Client: Which surface of the target does this binder cover?

Consultant: A largely helical face of a carrier domain-containing protein from Gammaproteobacteria, along with nearby loops and both chain ends. It mixes hydrophobic side chains with charged ones, mostly acidic.

Client: Here is the target sequence: MVNREIVMDYILSCLQDLVKNGVEIKPDSDLVNDLGLESIKVMDLLMMLEDRFDISIPINILLDVKTPAQLMETLLPWLENN

And here is the starting antibody Fv: VH: QVQLVQSGAEVKKPGASVKVSCRASGYTFTDFRMHWVRQAPGQGLEWMGWSKPKNGATNYTQKFQGRVTLTTDTSINTAYMELSRLRPDDTAVYYCARELIPYDDSKSDAPWGQGTLVTVSS VL: QSVLTQPPSASGSPGQSVTISCTGTSNDTRRYIPFSWYQHHPGKAPKLMIYETSYRASGVPDRFSGSKSGNTASLTVSGLQAEDEADYYCNSRPPSRNQVFGGGTKLTVL

Computed backbone of the complex, before any changes:
């Protein structure tokens, strides 16, 4: 069974590398409105996750993702089927 | 029970090649990369590379690029490490180690083979 | 060349605690670098003790713990026992899945 805590910890850690210093990052933070991520930074995040988890993620499944928690939930089926 | 069983010790002359086998059982062989690590006498562990049984992909450390070849045979669940142009300082115990998938509790084991001593001497 | 630095030796008396450090000197500037710790008794295969910096592998007693601060990982062994005498290696998994091992620490139980 996929360990949700490990997956969330990695997502938040990747965001620490992409977001300006001093911005608080929580599972319910809005990636754009709270964290200020531009589309190029979102693509960087995706590449980090694909590399870390050895998966290929179609960008279209991320269209409705606004928070780290939603991102984790969206990734879970791909990690379970990897 | 997950097991990795390696081939026996080898004695080689400088300039020769060696091919060490690692037979896997107790898990789905194609779901995991296989790593290879060596330990020369009096030295620490040194990562050499990995192979991916599902598609044949490999990744080698720069030190071994051009001398190491990692392959797999999925019909017999076996990984191979071949090292060419052997030198006396390639004398080491060579280990296979299955990939750890740390985000999956059922795949977070990290089994290692028992090791294969390769001795290179003139 | 190794990019993870460990002290070559550590020691403690039975029942005490010892901490072994592992400091990254790599080009990898990312904040999240997962660390693993392996116990190696001579003549046996290495054994995974800690993965993802702080998670104990199956069957590892809770007296083994891992932590990280910045690019330095720590393995702490409390309640030292004679069987804990071994070599300990840290290992790093950068995003490219290349593995990096530290130079190893020989733990002696006095």
């Amino acid at each position: 069974m996929v360990n949700r805590e490990i997956v969330m910890d990695y997502i938040l850690s990747c965001l620490q590398d992409l977001v300006k210093n001093g911005v608080e990052i929580k599972p319910d933070s809005d990636l754009v409105n709270d964290l200020g991520l531009e589309s190029i930074k979102v693509m960087d995040l995706l590449m980090m996750l694909e590399d870390r988890f050895d998966i290929s993620i179609p960008i279209n499944i991320l269209l409705d993702v606004k928070t780290p928690a939603q991102l984790m939930e969206t990734l879970l089926p791909w990690l379970e089927n990897n | 029970q997950v097991q990795l069983v390696q081939s026996g010790a080898e004695v080689k002359k400088p300039g020769a090649s060696v091919k060490v086998s690692c037979r896997a059982s107790g898990y789905t062989f194609t779901d995991f990369r296989m790593h290879w690590v060596r330990q020369a006498p009096g030295q620490g562990l040194e990562w050499m590379g990995w192979s991916k049984p599902k598609n044949g992909a490999t990744n080698y450390t720069q030190k071994f690029q051009g001398r190491v070849t990692l392959t797999t045979d999925t019909s017999i669940n076996t990984a191979y490490m071949e090292l060419s142009r052997l030198r006396p300082d390639d004398t080491a115990v060579y280990y296979c180690a299955r990939e750890l998938i740390p985000y999956d509790d059922s795949k977070s084991d990290a089994p290692w083979g028992q090791g294969t001593l390769v001795t290179v001497s003139s | 060349q190794s990019v993870l630095t460990q002290p070559p030796s550590a020691s403690g008396s039975p029942g005490q605690s010892v901490t072994i450090s592992c400091t990254g000197t790599s080009n990898d500037t990312r904040r999240y670098i997962p660390f693993s710790w392996y116990q190696h008794h001579p003549g046996k295969a290495p054994k995974l003790m800690i993965y993802e910096t702080s998670y104990r592998a199956s069957g590892v007693p809770d007296r083994f713990s891992g932590s990280k601060s910045g690019n330095t990982a720590s393995l702490t062994v409390s309640g030292l026992q004679a069987e804990d005498e071994a070599d300990y290696y840290c290992n790093s998994r950068p995003p490219s899945r290349n593995q990096v091992f530290g130079g190893g620490t020989k733990l002696t139980v006095l």

Consultant: I label binder residues heavy or light, numbering sequentially along each chain. All structures and outcomes here are a model's predictions, plausible but unmeasured. Each variant builds on the best design so far, the template.

Client: Take tyrosine in place of heavy Leu100, which has no lasting contact, and arginine in place of light Pro95, which grazes target Asp51. Should we expect improvement?

Consultant: Yes, improvement is expected, and both edits enter the template. The tyrosine makes no lasting contact, the arginine only grazes Asp51, and light Arg30 stops packing against target Asp17. These contacts don't explain the gain.

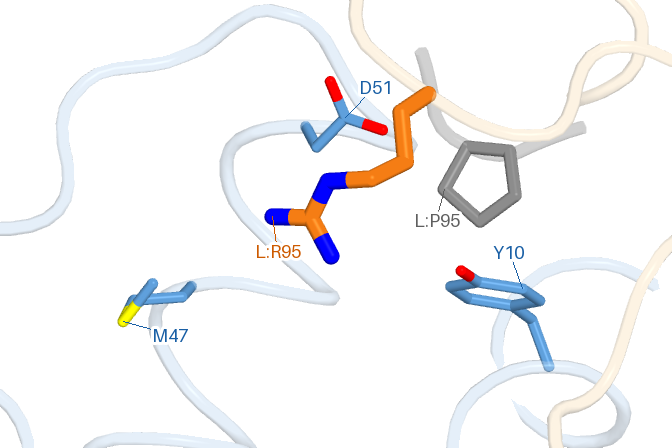
Arginine (orange) in place of light Pro95 (gray), with target Tyr10, Met47 and Asp51 (blue). Each close-up shows one of several predicted models, with close polar atoms joined by dashes; the discussion ignores those that don't recur across predictions.

Client: Light Tyr32 rests against target Tyr10 and Ser13 and has a backbone hydrogen bond to Asp17. Is the variant with leucine in its place a poorer or better binder?

Consultant: It is predicted to be equivalent, so the template stays. Leucine has no persistent contact, suggesting that the tyrosine's contacts add little at this stage.

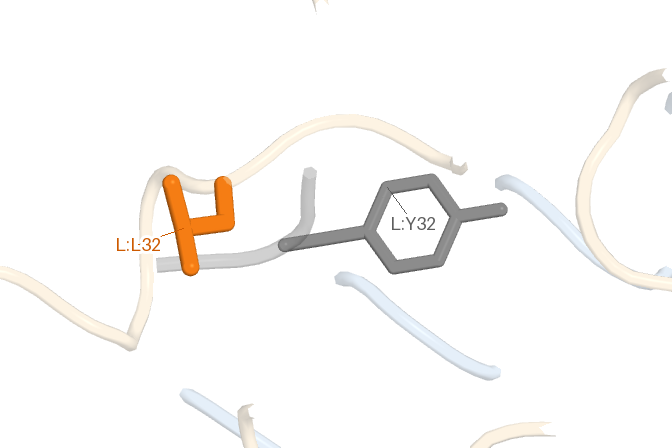
Leucine in place of light Tyr32, with the old binder overlaid on the new pose and no target residue close enough to draw.

Client: Light Arg30 brushes target Asp17, and light Tyr51, in the framework, brushes target Ile6. With methionine in place of Arg30 and glutamate in place of Tyr51, how much affinity remains?

Consultant: Less, by prediction, so neither edit is kept. Neither new residue holds a contact, and light Tyr32 leaves target Tyr10, although light Arg97 gains a salt bridge to target Asp51. Making the binder more negative may suit this acidic face poorly.

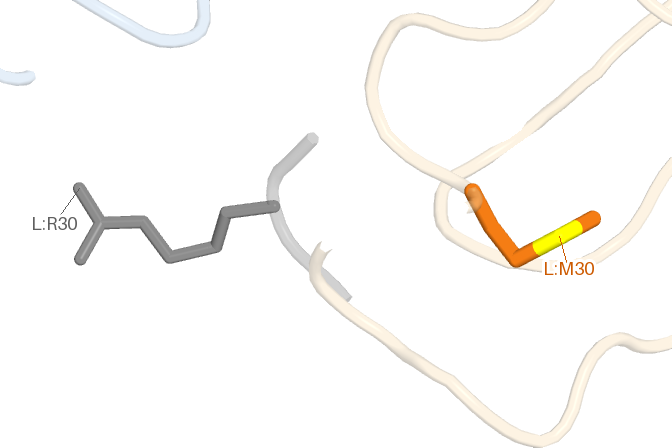
Methionine in place of light Arg30, with the old binder overlaid on the new pose and no target residue close enough to draw.

Client: Light Arg31 makes a backbone hydrogen bond to target Asp17. Will proline in its place let the binder engage more strongly?

Consultant: Yes, more strongly in the model, and proline joins the template. It nestles against target Gln16 and Asp17, while light Arg30 gains a salt bridge to Asp17. Proline restricts the backbone, which may hold this loop in a helpful shape.

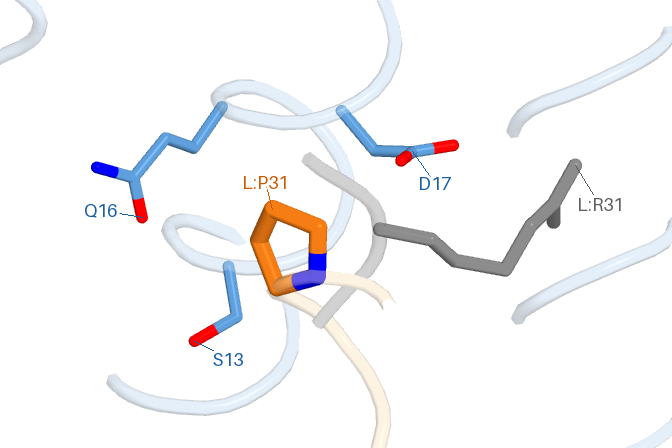
Proline in place of light Arg31 by target Ser13, Gln16 and Asp17, with the old binder overlaid on the new pose.

Client: Heavy Asp104 hydrogen-bonds to the backbone of target Met1. How does tryptophan in its place affect the favourability of binding?

Consultant: Predicted favourability falls sharply, so aspartate stays. Tryptophan lies against target Met1, Val2 and Glu80, but the hydrogen bond goes, as does the one from heavy Tyr103 to target Asn82. Bulk apparently cannot replace those polar links.

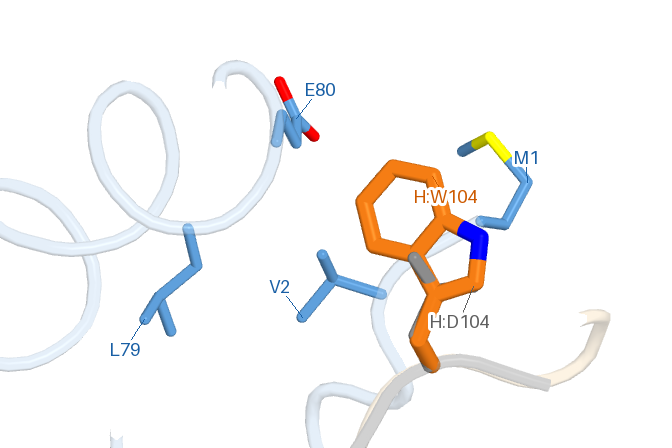
Tryptophan in place of heavy Asp104, with target Met1, Val2, Leu79 and Glu80.

Client: In the light chain, take lysine in place of Ser54, glutamine in place of Arg93 and asparagine in place of Ser96. Ser54 has no stable contact, Arg93 grazes target Arg52, and Ser96 hydrogen-bonds to target Asp51 through backbone and side chain. Should we expect improvement?

Consultant: Yes, improvement is expected, and all three carry forward. Lysine forms a salt bridge with target Asp9, glutamine still grazes Arg52, and asparagine keeps only the backbone bond. The new charge pair and less repulsion near Arg52 may both help, but no edit is isolated.

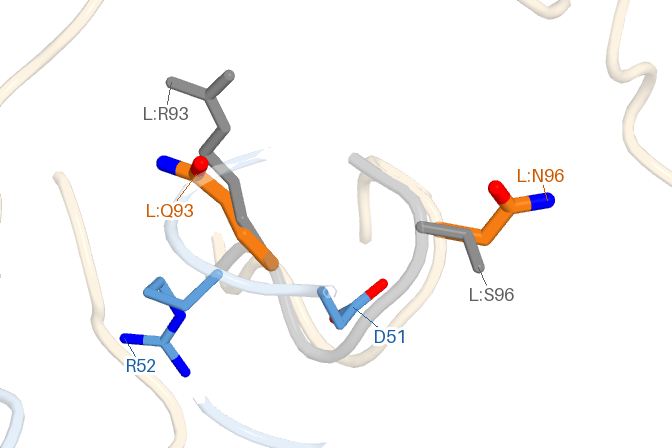
Asparagine in place of light Ser96 and glutamine in place of light Arg93, with target Asp51 and Arg52.

Client: Heavy Tyr103 sits against target Phe53 and Leu79, hydrogen-bonding to Asn82 and the backbones of Asn3 and Phe53. Light Pro34 touches target Arg52, and light Lys54 pairs with target Asp9. With leucine in place of Tyr103, phenylalanine in place of Pro34 and serine in place of Lys54, is the binder poorer or better?

Consultant: Far poorer, the model predicts, and the template stands. Leucine keeps the hydrophobic contacts and the Asn3 bond, and phenylalanine adds target Tyr10. Losing the tyrosine's other hydrogen bonds and the salt bridge may outweigh that, though the edits can't be separated.

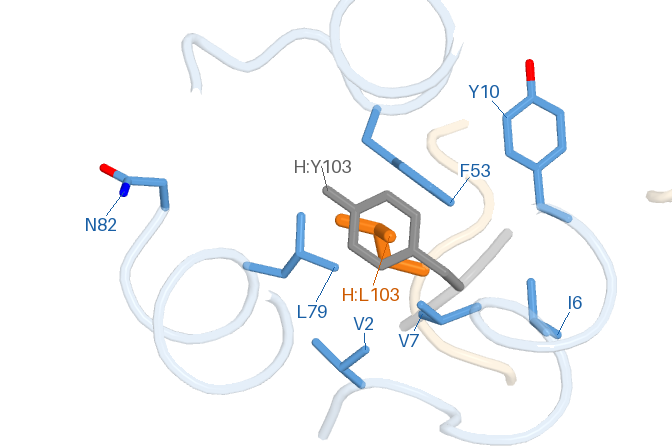
Leucine in place of heavy Tyr103, with target residues including Val2, Phe53, Leu79 and Asn82.

Client: With proline in place of that same heavy Tyr103, and glutamine in place of light Tyr51, which now leans on target Ile6, how much affinity is retained?

Consultant: Less is predicted, so both are dropped. Proline touches target Val2, Ile6, Val7, Phe53 and Leu79 but has no hydroxyl to offer, and glutamine loses Ile6. Either missing tyrosine could account for the decline.

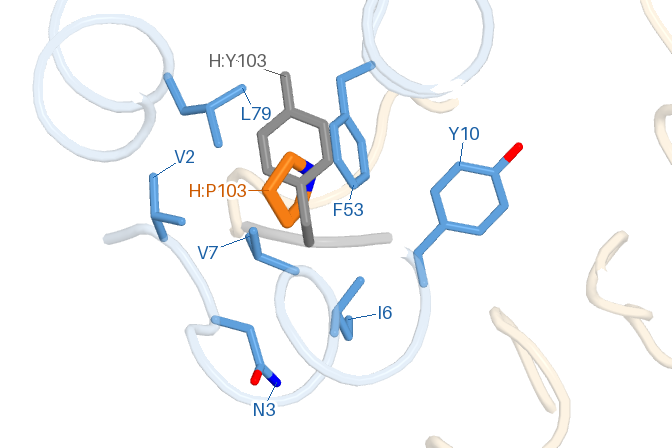
Proline in place of heavy Tyr103, with target residues including Val2, Ile6, Val7, Phe53 and Leu79.

Client: Light Thr29 has no lasting target contact. Will serine in its place let the binder engage more strongly?

Consultant: No, far less strongly by prediction, so threonine stays. Serine has no lasting contact either, but light Arg30 loses target Asp17 and light Pro31 loses target Gln16. Threonine's extra methyl group may support the loop that positions them.

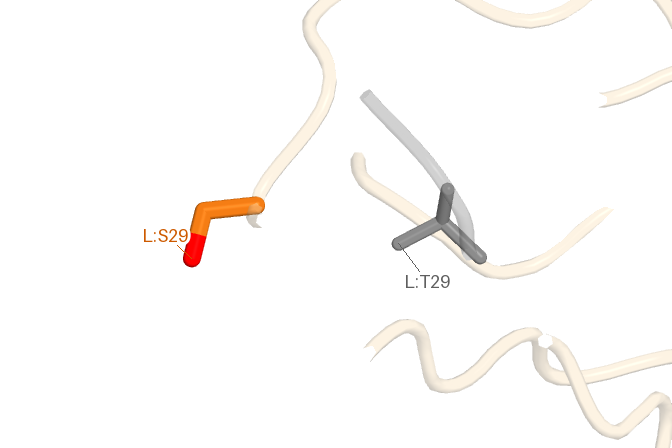
Serine in place of light Thr29, with the old binder overlaid on the new pose and no target residue close enough to draw.

Client: Heavy Lys107 just reaches target Asn82. How does asparagine in its place affect the favourability of binding?

Consultant: It goes up in the model, and the template takes this edit. Asparagine holds no contact itself, but heavy Tyr100 now hydrogen-bonds to target Arg52, which heavy Pro102 also touches. Heavy Tyr103 gains target Val2 while losing its bond to the Phe53 backbone. The loop seems to settle into a better fit.

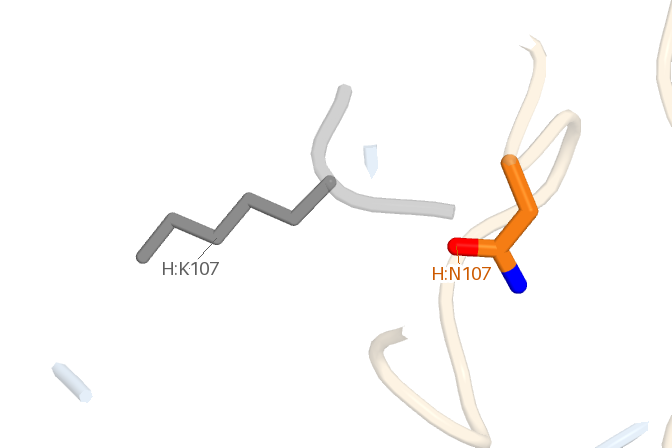
Asparagine in place of heavy Lys107, with the old binder overlaid on the new pose and no target residue close enough to draw.

Client: Light Pro31 lies against target Gln16 and Asp17. With arginine back in its place, should we expect improvement?

Consultant: No, expect a large decline, so proline remains. Arginine reaches target Met48 instead, and light Arg30 loses its salt bridge to Asp17. That again suggests proline organises this loop.

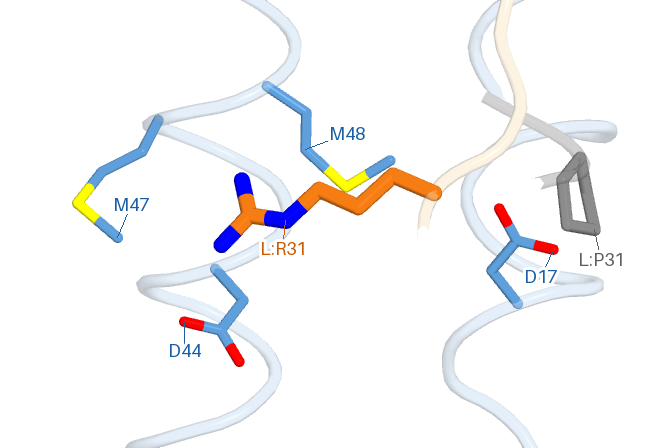
Arginine in place of light Pro31 by target Asp17, Asp44, Met47 and Met48, with the old binder overlaid on the new pose.

Client: Heavy Tyr103 contacts target Val2, Asn3, Phe53, Leu79 and Asn82. Heavy Asp105 touches target Asn3 and bonds backbone to backbone with Met1. With leucine in place of Tyr103 and phenylalanine in place of Asp105, is the binder poorer or better?

Consultant: Poorer by prediction, and neither is kept. Leucine retains Phe53 and Leu79, and phenylalanine rests on Met1, but the hydrogen bonds from heavy positions 103 to 105 vanish. Greasy contact seems an inadequate substitute.

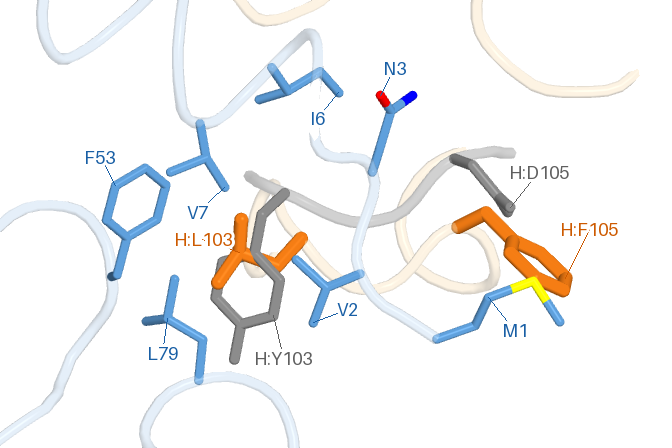
Leucine in place of heavy Tyr103 and phenylalanine in place of heavy Asp105, with target residues including Met1, Asn3, Phe53 and Leu79.

Client: Light Tyr32 now touches target Cys14, Asp17 and Met48, with a backbone hydrogen bond to Tyr10. With phenylalanine in its place, how much affinity remains?

Consultant: About the same is predicted, and the template is unchanged. Phenylalanine keeps all those contacts, so the hydroxyl looks dispensable.

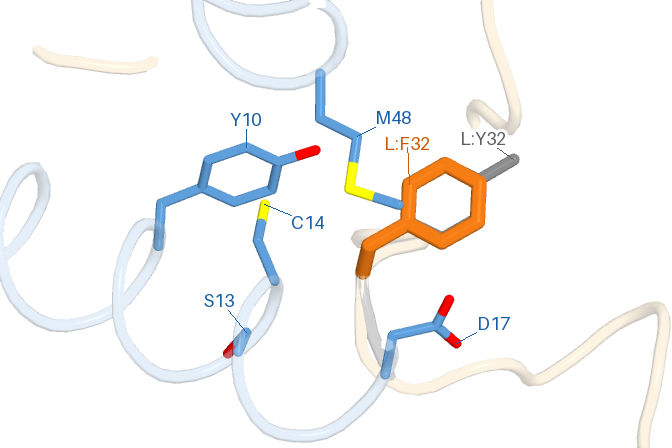
Phenylalanine in place of light Tyr32, with target Tyr10, Ser13, Cys14, Asp17 and Met48.

Client: Take threonine in place of heavy Tyr103, which lies on target Val2, Phe53 and Leu79, and arginine in place of light Tyr32, on target Cys14, Asp17 and Met48. Will the binder engage more strongly?

Consultant: No, far less strongly in the model, so both are discarded. Threonine keeps only target Asn3 and Phe53. Arginine forms a salt bridge with Asp17 but gives up Cys14 and Met48, and light Pro31 loses its contacts. Reduced packing at either site could be responsible.

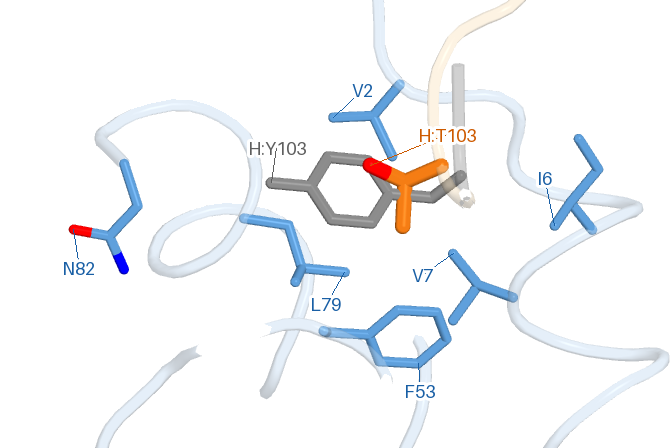
Threonine in place of heavy Tyr103, with target residues including Val2, Phe53, Leu79 and Asn82.

Client: Light Tyr55 covers target Glu5 and Ile6 and hydrogen-bonds to Asp9. How does lysine in its place affect the favourability of binding?

Consultant: Computed favourability drops steeply, so tyrosine stays. Lysine pairs with Glu5 and still touches Ile6, but the Asp9 bond goes, and light Arg30 loses target Asp17. The tyrosine may help seat the light chain along this helix in a way a flexible charge cannot.

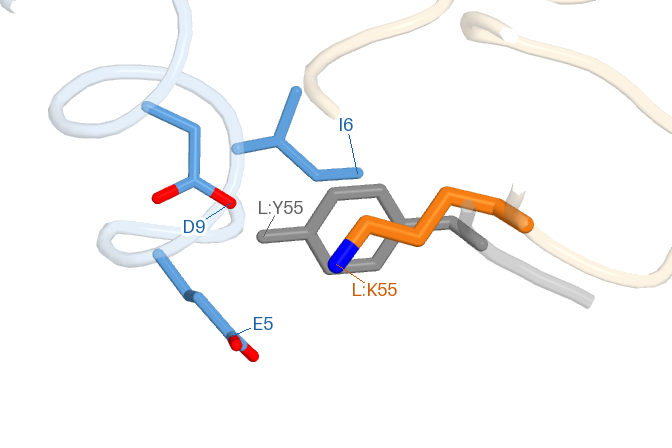
Lysine in place of light Tyr55, with target Glu5, Ile6 and Asp9.

Client: Light Arg95 only skims target Asp51. With glutamine in its place, should we expect improvement?

Consultant: No, expect no meaningful change, and the template keeps arginine. Glutamine skims Asp51 too, so the charge probably matters little.

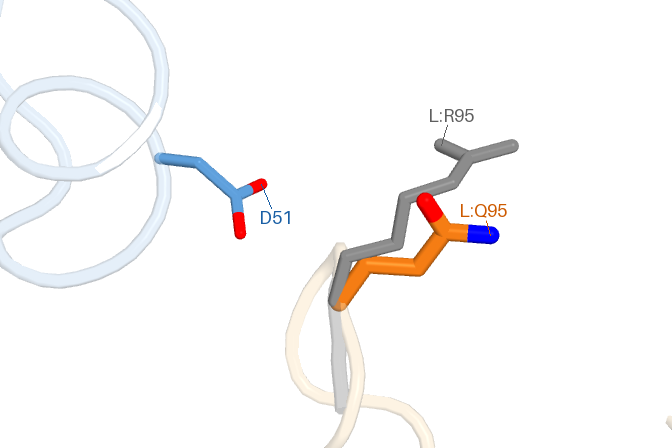
Glutamine in place of light Arg95, with target Asp51.

Client: Heavy Tyr103 spans target Val2, Phe53 and Leu79 and bonds to Asn3 and Asn82. With asparagine in its place as the only edit, is the binder poorer or better?

Consultant: It is predicted to be far poorer, so tyrosine remains. Asparagine preserves only the Asn3 backbone bond and the Phe53 contact. It is probably too short and polar to cover this hydrophobic patch, and it fails to bond to Asn82.

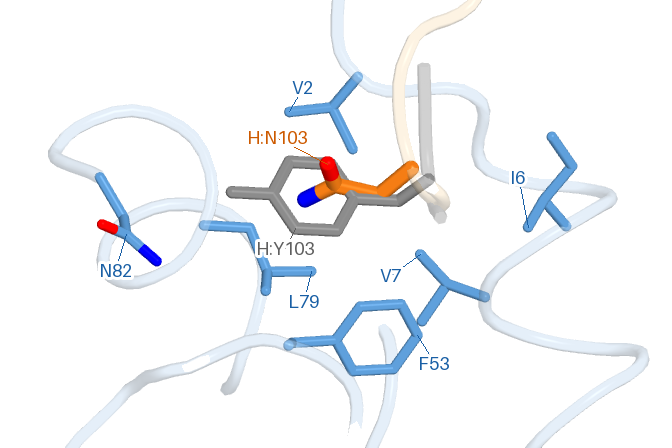
Asparagine in place of heavy Tyr103, with target residues including Val2, Phe53, Leu79 and Asn82.

Client: Take arginine in place of heavy Tyr100, tyrosine in place of heavy Asp104 and phenylalanine in place of light Tyr55. The old residues hydrogen-bond to target Arg52, Met1 and Asp9 respectively. How is the favourability of binding affected?

Consultant: It goes down greatly in the model, and none is adopted. All three bonds disappear, although the new tyrosine touches target Met1 and Val2, and phenylalanine keeps target Glu5 and Ile6. The arginine finds no stable partner and may be repelled by Arg52. Any of these edits could contribute.

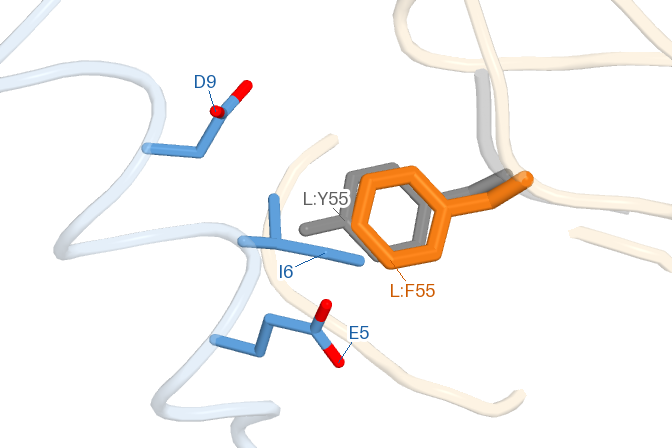
Phenylalanine in place of light Tyr55, with target Glu5, Ile6 and Asp9.

Client: Which design comes out best overall?

Consultant: The template carrying heavy Tyr100 and Asn107 with light Pro31, Lys54, Gln93, Arg95 and Asn96. It is predicted to be far better than the start, with a confidently modelled interface. Its sequence is: VH: QVQLVQSGAEVKKPGASVKVSCRASGYTFTDFRMHWVRQAPGQGLEWMGWSKPKNGATNYTQKFQGRVTLTTDTSINTAYMELSRLRPDDTAVYYCAREYIPYDDSNSDAPWGQGTLVTVSS VL: QSVLTQPPSASGSPGQSVTISCTGTSNDTRPYIPFSWYQHHPGKAPKLMIYETKYRASGVPDRFSGSKSGNTASLTVSGLQAEDEADYYCNSQPRNRNQVFGGGTKLTVL

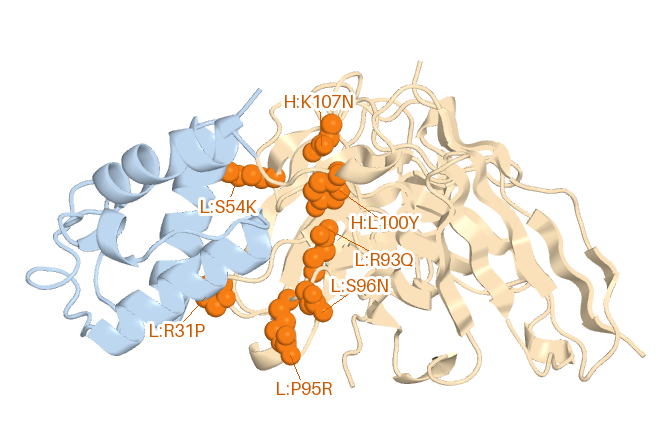
The whole final complex, with the target pale blue, the binder pale orange and side chains that differ from the start as orange spheres.

Client: So what does this target want from a binder?

Consultant: In the heavy chain, the predictions favour tyrosine at 103, whose ring covers target Val2, Phe53 and Leu79 while its hydroxyl reaches Asn82. Beside it they favour small polar residues, Asp104 and Asp105, bonding to target Met1. Heavy Arg33 and Lys52 pair with target Asp54, and target Arg52 is met by heavy Tyr100, light Glu52 and light Gln93.

Along the target's first helix, they favour light Arg30 and Lys54 as positive partners for Asp17 and Asp9, tyrosine at light 55, and light Thr29 and Pro31, which probably shape their loop. Light 32 tolerates phenylalanine and, on an earlier template, leucine, while light 95 tolerates glutamine.

They argue against shrinking heavy Tyr103, trading hydrogen bonds near the target's amino terminus for bulk, or giving up an aromatic contact merely to add a salt bridge. Nor should a residue be assumed free to change because it hardly meets the target: edits at light 29 and heavy 107 move predicted binding in opposite directions, apparently through their neighbours.